# Reshaping a minibinder for an N-acetyltransferase

Our target is an N-acetyltransferase from Gammaproteobacteria.

Here is its sequence: MRRALTADLEDLMALEVRCFAGADGLFNRRQLRYLLSSPRCAWFIAGDFEGAVCVLLAANGRRRWGRLYSLAVDPQYRNRGVARRLLATSFAWLREQGIAIVRAEVKSANGAARRLYADLGFTEEGVLPDYYGPGHPGIKLCRPL

And here is the minibinder we start from: VSAIERAIRAYSFRAILYRFRVIARHLHRRRRRLLLDLLDEAEDRGDTSRELFAELIEAFGREEVERFIDRYLDREQ

In silico complex, binder last:
């Protein structure tokens, strides 16, 4: 497990494409570069790009939380605990930043991802109508750190 | 005079925040979430409008930010 650097941009882009098939809300090159350069964001990489996680420090007034922007595991490395290790690393980093809660979103129809997040200690906080398009709601997730 | 400079002259910081939160509804979810988080952080820091636009340019590019201004921010809604 290692923290990503700006030099990892191309390999992270390739991993995101392999994991999400160009479908749902890929960050473009500029946005990935921005996130890699931001002191409020951390990317962690498992192995030789077996998976990656992106977390951001978010704020609203005096409230602060972590937000899970991306969790990608290469299809060839699924079911080997990669996602759990990536999240554990990101949660440790968020705790070091003084963060007590992490939030995420997932498609309501994505049962596999919802089960994974529940197993990892996330709870469902509510529904985001049409978050992934008309008739495609999202689920708000949160987890204490 | 650029679209960004026109927006800085025409709107208060709070009006820019409000209008860009409305613009976010037209973005794909990851870009929407990134924009909303940037706006929230800028408000929390007490940024100037210039500082907000500098951050938006870094995240989205000048051309996309100017397109947001021209298409949505200057419109009467």
């Amino acid at each position: 497990m290692r923290r990503a650097l700006t030099a990892d941009l191309e390999d992270l882009m390739a991993l995101e494409v392999r994991c999400f098939a160009g479908a749902d809300g890929l960050f473009n090159r500029r946005q990935l570069r921005y996130l890699l350069s931001s002191p409020r964001c951390a990317w962690f990489i498992a192995g030789d790009f077996e998976g990656a996680v992106c977390v951001l420090l978010a704020a609203n007034g005096r409230r602060r939380w972590g937000r899970l922007y991306s969790l990608a595991v290469d299809p060839q490395y699924r079911n080997r605990g990669v996602a759990r290790r990536l999240l554990a690393t990101s949660f440790a980093w968020l705790r070091e930043q003084g963060i007590a809660i992490v939030r995420a979103e997932v498609k309501s129809a994505n049962g596999a991802a919802r089960r994974l997040y529940a197993d990892l200690g996330f709870t469902e906080e509510g529904v985001l109508p049409d978050y992934y398009g008309p008739g495609h709601p999202g689920i708000k997730l949160c987890r204490p750190l | 005079v650029s679209a960004i400079e026109r927006a800085i002259r025409a709107y208060s910081f709070r009006a820019i925040l409000y209008r860009f939160r409305v613009i976010a509804r037209h973005l794909h979810r990851r870009r929407r979430r990134l924009l909303l988080d940037l706006l929230d952080e800028a408000e929390d820091r007490g940024d100037t409008s210039r500082e907000l636009f500098a951050e938006l340019i870094e995240a989205f590019g000048r051309e996309e930010v100017e397109r947001f201004i021209d298409r949505y921010l200057d419109r009467e809604q």

Every structure and binding effect we discuss is predicted by computation rather than measured.

## The binder's third and fourth helices

We begin with E58R, and predicted affinity holds about steady. This position on the binder's fourth helix rests against target Y34 as either glutamate or arginine, so its charge seems to matter little here. We keep the starting design.

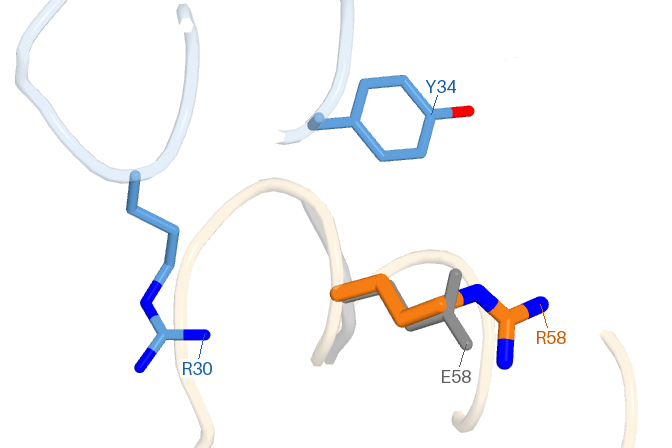
Binder change E58R, with the old side chain in gray, the new one in orange, and target R30 and Y34 in blue. Dashes in these pictures mark polar contacts in a single prediction; the description keeps to bonds found in a majority of the models.

Next is E55D+F60Y, which is expected to bind less strongly. Binder E55 lies against target Y34 and hydrogen-bonds to it, while the shorter aspartate hardly reaches it. Binder position 60 only grazes target R30 and Q31 with either ring. The lost hydrogen bond is a plausible cause, but we cannot separate the two changes.

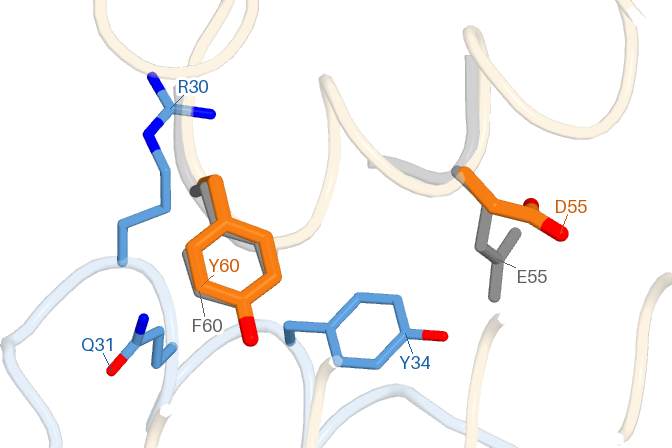
Binder changes E55D+F60Y, with target R30, Q31 and Y34.

On the third helix, D37F looks like a far worse binder in the prediction. Binder D37 touches target L56, forms a salt bridge with target R67 and hydrogen-bonds to target Y69. Phenylalanine can make neither polar interaction, which may be why the variant cannot be placed reliably on the target.

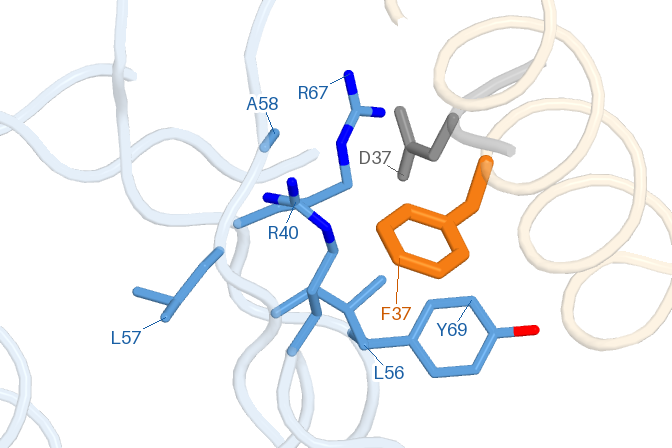
Binder change D37F, with target R40, L56, R67 and Y69.

With D37I, predicted affinity falls sharply, and the binding arrangement is again uncertain. Isoleucine is smaller than phenylalanine but also nonpolar, so the shared problem is probably the missing carboxylate.

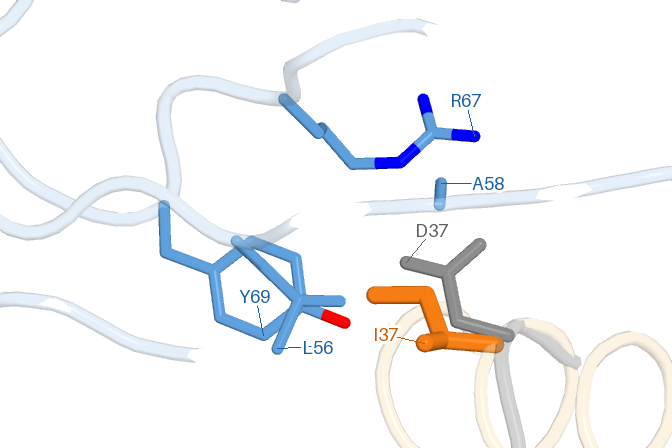
The D37I variant laid onto the earlier design's pose, with target L56, A58, R67 and Y69.

The R45N+E55A variant is predicted to bind less strongly. Asparagine removes a positive charge from the binder's third helix near target R40, which ought to ease repulsion, but alanine gives up the hydrogen bond and packing with target Y34. Contacts appear elsewhere, including one from the backbone of binder E58 to target R30. Both trials that replace binder E55 lose ground, though neither isolates it.

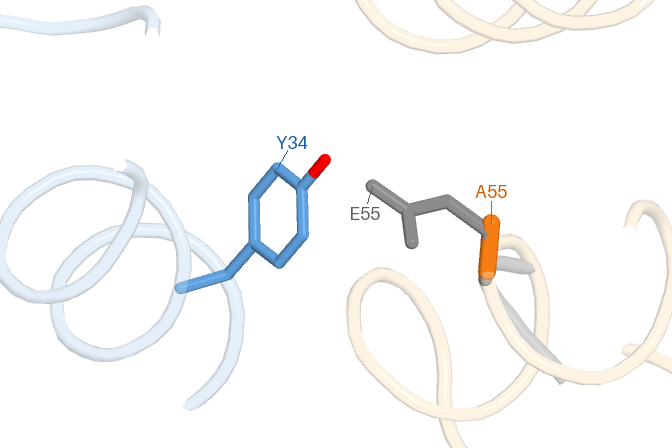
Binder change E55A, with target Y34.

The modelled G61Y variant looks much weaker than the best design so far, still our starting sequence. Binder G61 sits in a loop and just brushes target R30. Tyrosine may be too bulky, or the loop may need glycine's flexibility, but we have no dependable structure to tell us.

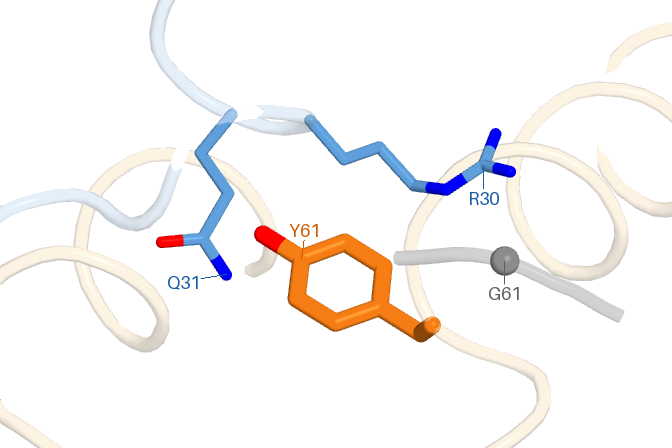
The G61Y variant laid onto the earlier design's pose, with target R30 and Q31.

Now take F60M: computed affinity drops. On the binder's fourth helix, phenylalanine skims target R30 and Q31, and methionine skims only the former. Such faint contacts do not really explain the result.

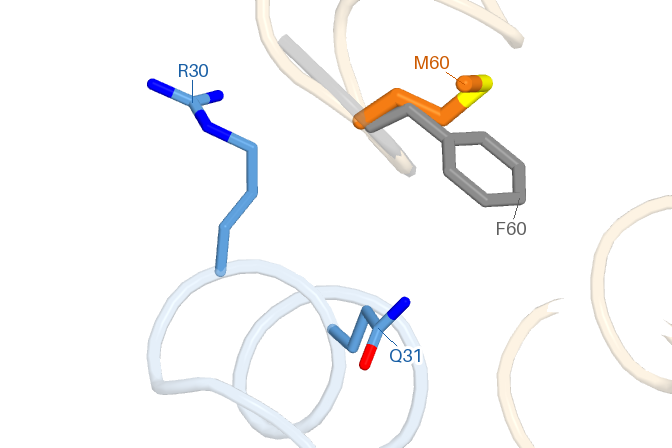
Binder change F60M, with target R30 and Q31.

The L34Y variant is expected to bind far less strongly. Binder L34, on the third helix, nestles against target Q31 and Y34. With tyrosine there, no convincing complex emerges, perhaps because the larger, more polar side chain does not fit.

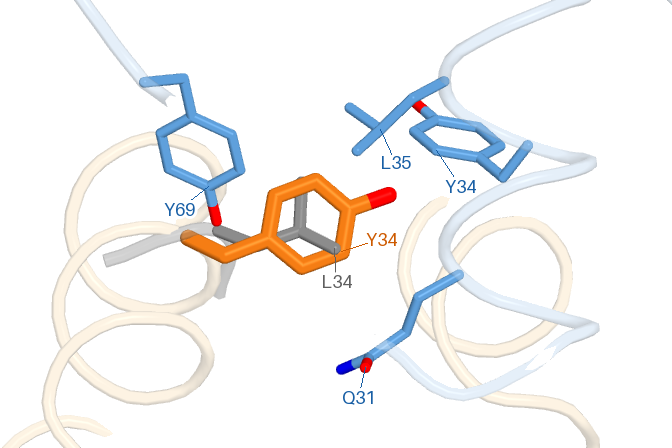
Binder change L34Y, with target Q31, Y34, L35 and Y69.

## The target's loops and its Y34 helix

For R29D+D44G, predicted affinity improves. Binder R29, in the loop before the third helix, hydrogen-bonds to the backbone of target D24 and leans on target Y131 and Y132; aspartate keeps the packing with Y132. Within that helix, glycine gives up binder D44's contacts with target G61, and binder L34 also loses touch with target Y34. These losses do not explain the gain, and neither change can claim it alone. We carry both forward.

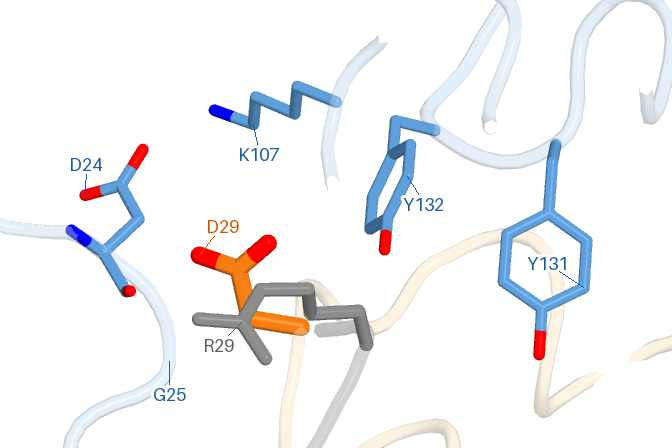
Binder change R29D, with target D24, G25, Y131 and Y132.

On this new background we repeat E58R, and the prediction shows a better binder than the best design so far. The side chain still rests on target Y34. Elsewhere, binder R31 gains contact with target Q31 and the backbone of target L26, and binder E41 forms a backbone hydrogen bond with target A59. The binder may be seating itself differently, and we see that a change's effect can depend on the rest of the sequence. We keep E58R.

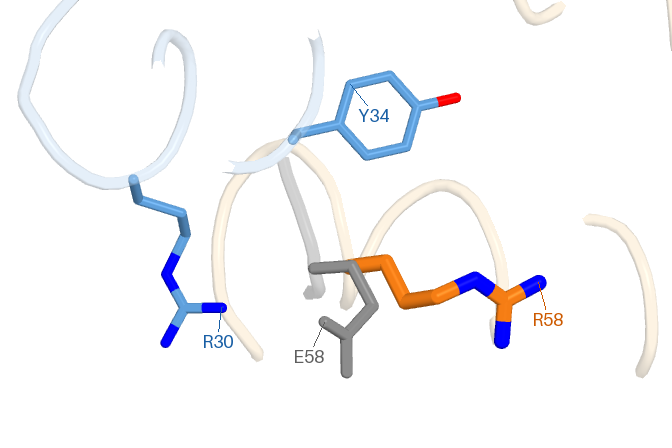
Binder change E58R, with target R30 and Y34.

## Around the target's strands and Y34

With R33K, predicted affinity drops steeply. Binder R33, on the third helix, lies against target R67 and Y69 and, despite the like charge of R67, forms a salt bridge with target E105. The shorter lysine touches all three but loses the bridge, while binder D29 and R30 lose hydrogen bonds to target Y131 and S70, respectively. In this background, arginine seems to support a wider network.

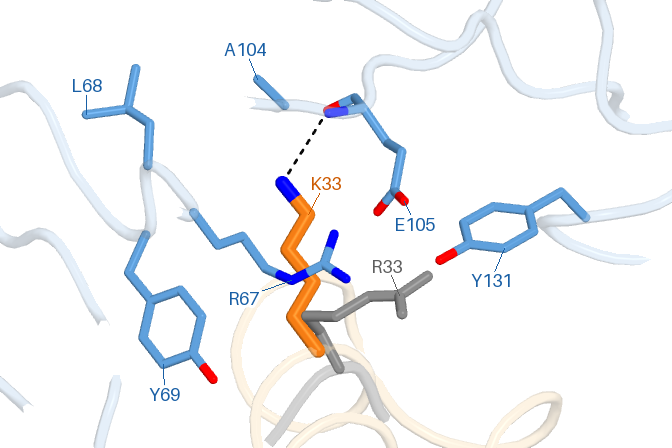
Binder change R33K, with target R67, Y69, E105 and Y131.

The A59W variant is computed to bind much less strongly. Binder A59 tucks its methyl group from the fourth helix against target Y34. Tryptophan probably needs more room than is available, although its modelled position is too uncertain to confirm a clash.

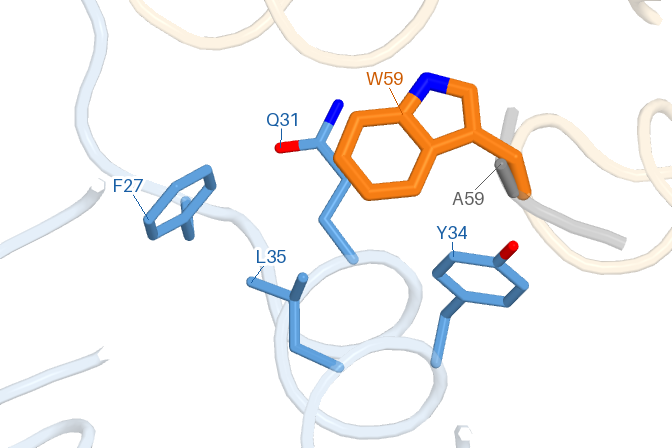
Binder change A59W, with target F27, Q31, Y34 and L35.

R33W+D37E looks far worse in the prediction than the best design so far. Tryptophan hydrogen-bonds to target E105 and Y131 but has no charge for a salt bridge. Glutamate preserves the bridge to target R67 but loses the hydrogen bond to target Y69, perhaps through its extra length. The binder's nearby loop also sheds contacts, and either change could be responsible.

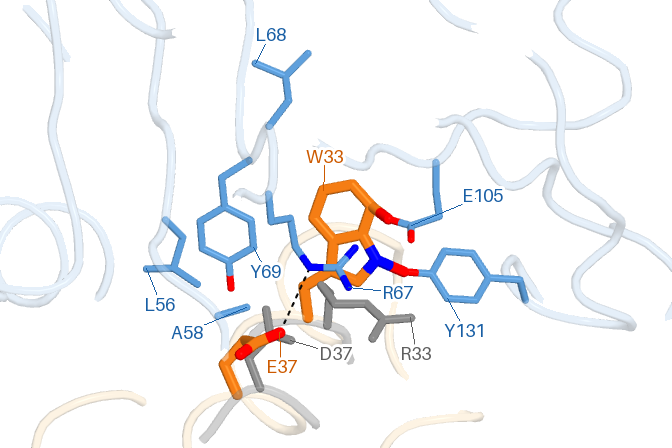
Binder changes R33W+D37E, with target L56, R67, Y69, E105 and Y131.

With G44L, predicted affinity stays about level. Glycine scarcely meets target N60 and G61, whereas leucine settles against target A59. Binder E41 gains a salt bridge to target R64, but binder R45 approaches the like charge of target R40, and contacts loosen at the start of the third helix. These effects may cancel, and we keep glycine.

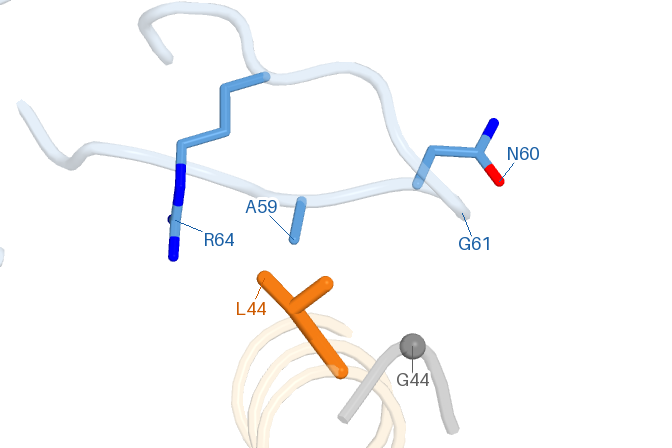
Binder change G44L, with target A59, N60, G61 and R64.

The R33K+L38H variant is expected to bind far more weakly. Besides shortening binder position 33, it puts a polar ring where binder L38 meets target Y34. The resulting complex is unreliable, and since R33K alone is already costly in this background, we learn little about histidine.

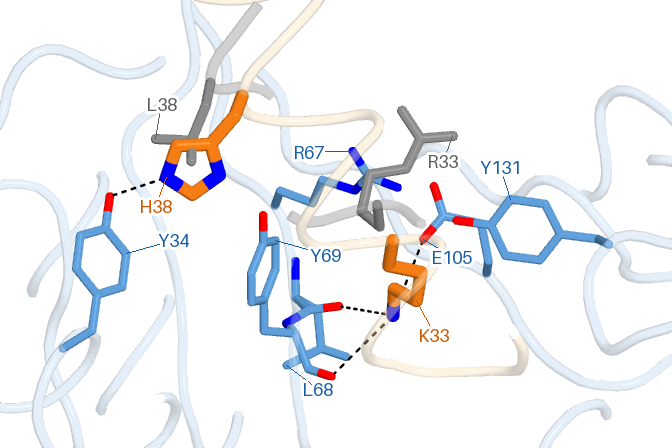
Binder changes R33K+L38H, with target Y34, R67, Y69 and E105.

## The start of the binder's third helix

The modelled R31P variant looks like a better binder than the best design so far. Proline keeps arginine's packing with target G25 and Q31, and trades a hydrogen bond to the backbone of target L26 for packing against that residue. Binder R32 and R33 both gain hydrogen bonds to target Y131. Proline often suits a helix's first turn, and its rigidity may help position these neighbours. We carry it forward.

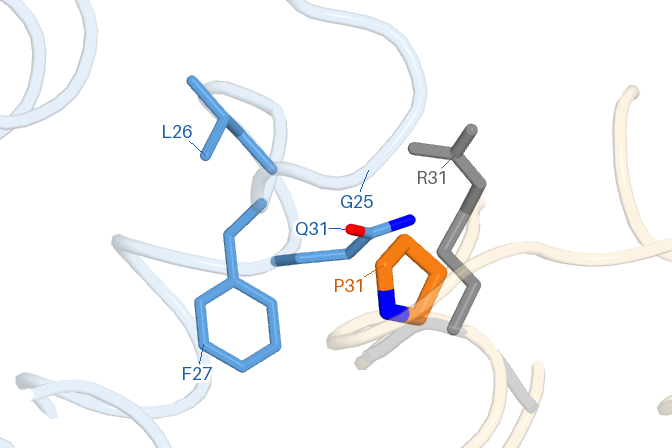
Binder change R31P, with target G25, L26, F27 and Q31.

With L34K, computed affinity plunges. Binder L34 now sits among target F27, Q31 and Y69, and lysine leaves us without a trustworthy placement. Burying a charge there is probably costly; taken with L34Y, this suggests a preference for a compact nonpolar side chain.

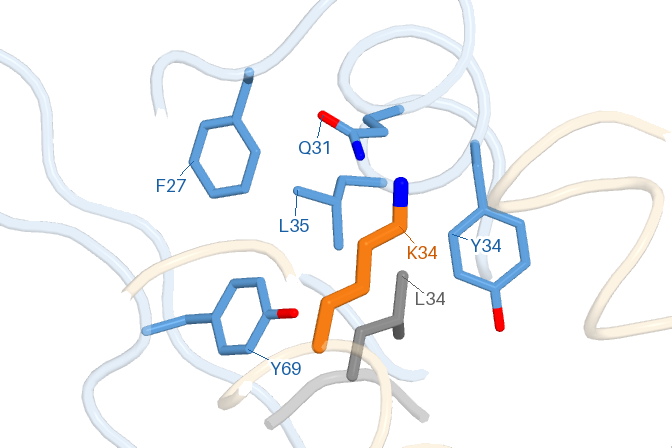
Binder change L34K, with target F27, Q31, Y34, L35 and Y69.

The L17V+R33K variant is predicted to bind about as strongly as the best design so far. Binder position 17, on the second helix, makes no lasting target contact either way. Lysine loses arginine's links to target E105 and Y131 but hydrogen-bonds with target Y69, while binder D29 finds the backbone of target A23 and D24. Why so unlike R33K alone? Binder P31, V17 or both may allow another arrangement, but we cannot tell which. We adopt neither change.

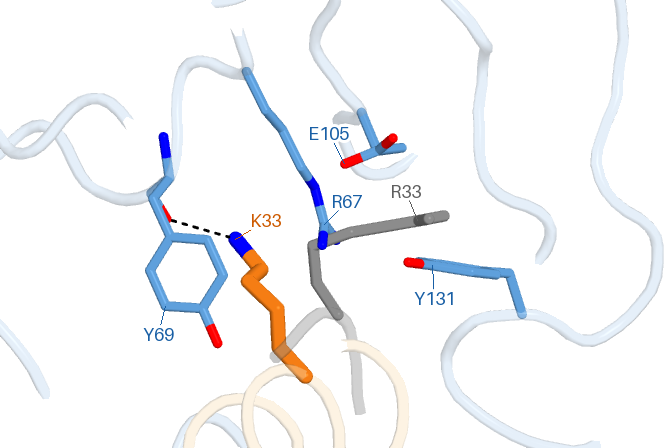
Binder change R33K, with target R67, Y69, E105 and Y131.

## The whole interface

Our best design overall carries R29D+R31P+D44G+E58R. It is predicted to bind far better than the start, and its interface is modelled with confidence.

Here is its sequence: VSAIERAIRAYSFRAILYRFRVIARHLHDRPRRLLLDLLDEAEGRGDTSRELFAELIRAFGREEVERFIDRYLDREQ

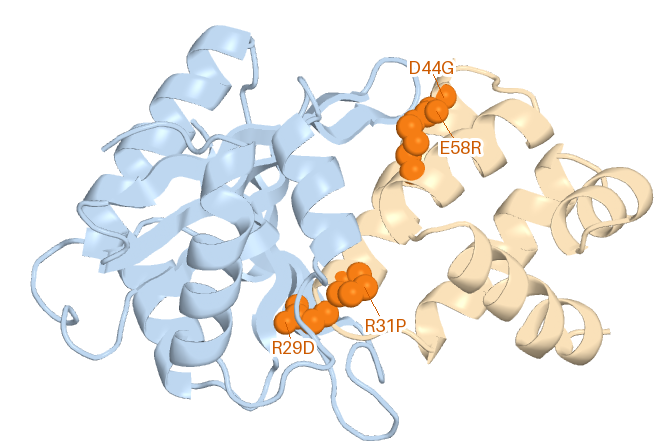
The final complex, with the target in pale blue, the binder in pale orange, and side chains that differ from the start as orange spheres.

So what does this target want? The predictions favor a third helix with an aspartate at binder position 37, engaging target R67 and Y69, and a leucine at 34, fitting among target F27, Q31 and Y69. Arginine is the safest choice at binder position 33, where it reaches target E105, although lysine is tolerated in one background. Binder R30 and E41 form salt bridges with target E16 and R40, respectively, but no trial tests them.

Around target Y34, the predictions favor keeping the binder's hydrogen-bonding E55 and small A59, with L38 alongside and F60 and G61 nearby; the evidence for E55 and L38 comes only from paired changes. They also favor proline at binder position 31, D29 and G44 as a pair, and R58 once that pair is present.

What they discourage on the binder is a nonpolar residue at 37, a large ring or a positive charge at 34, and bulk at 59 or 61.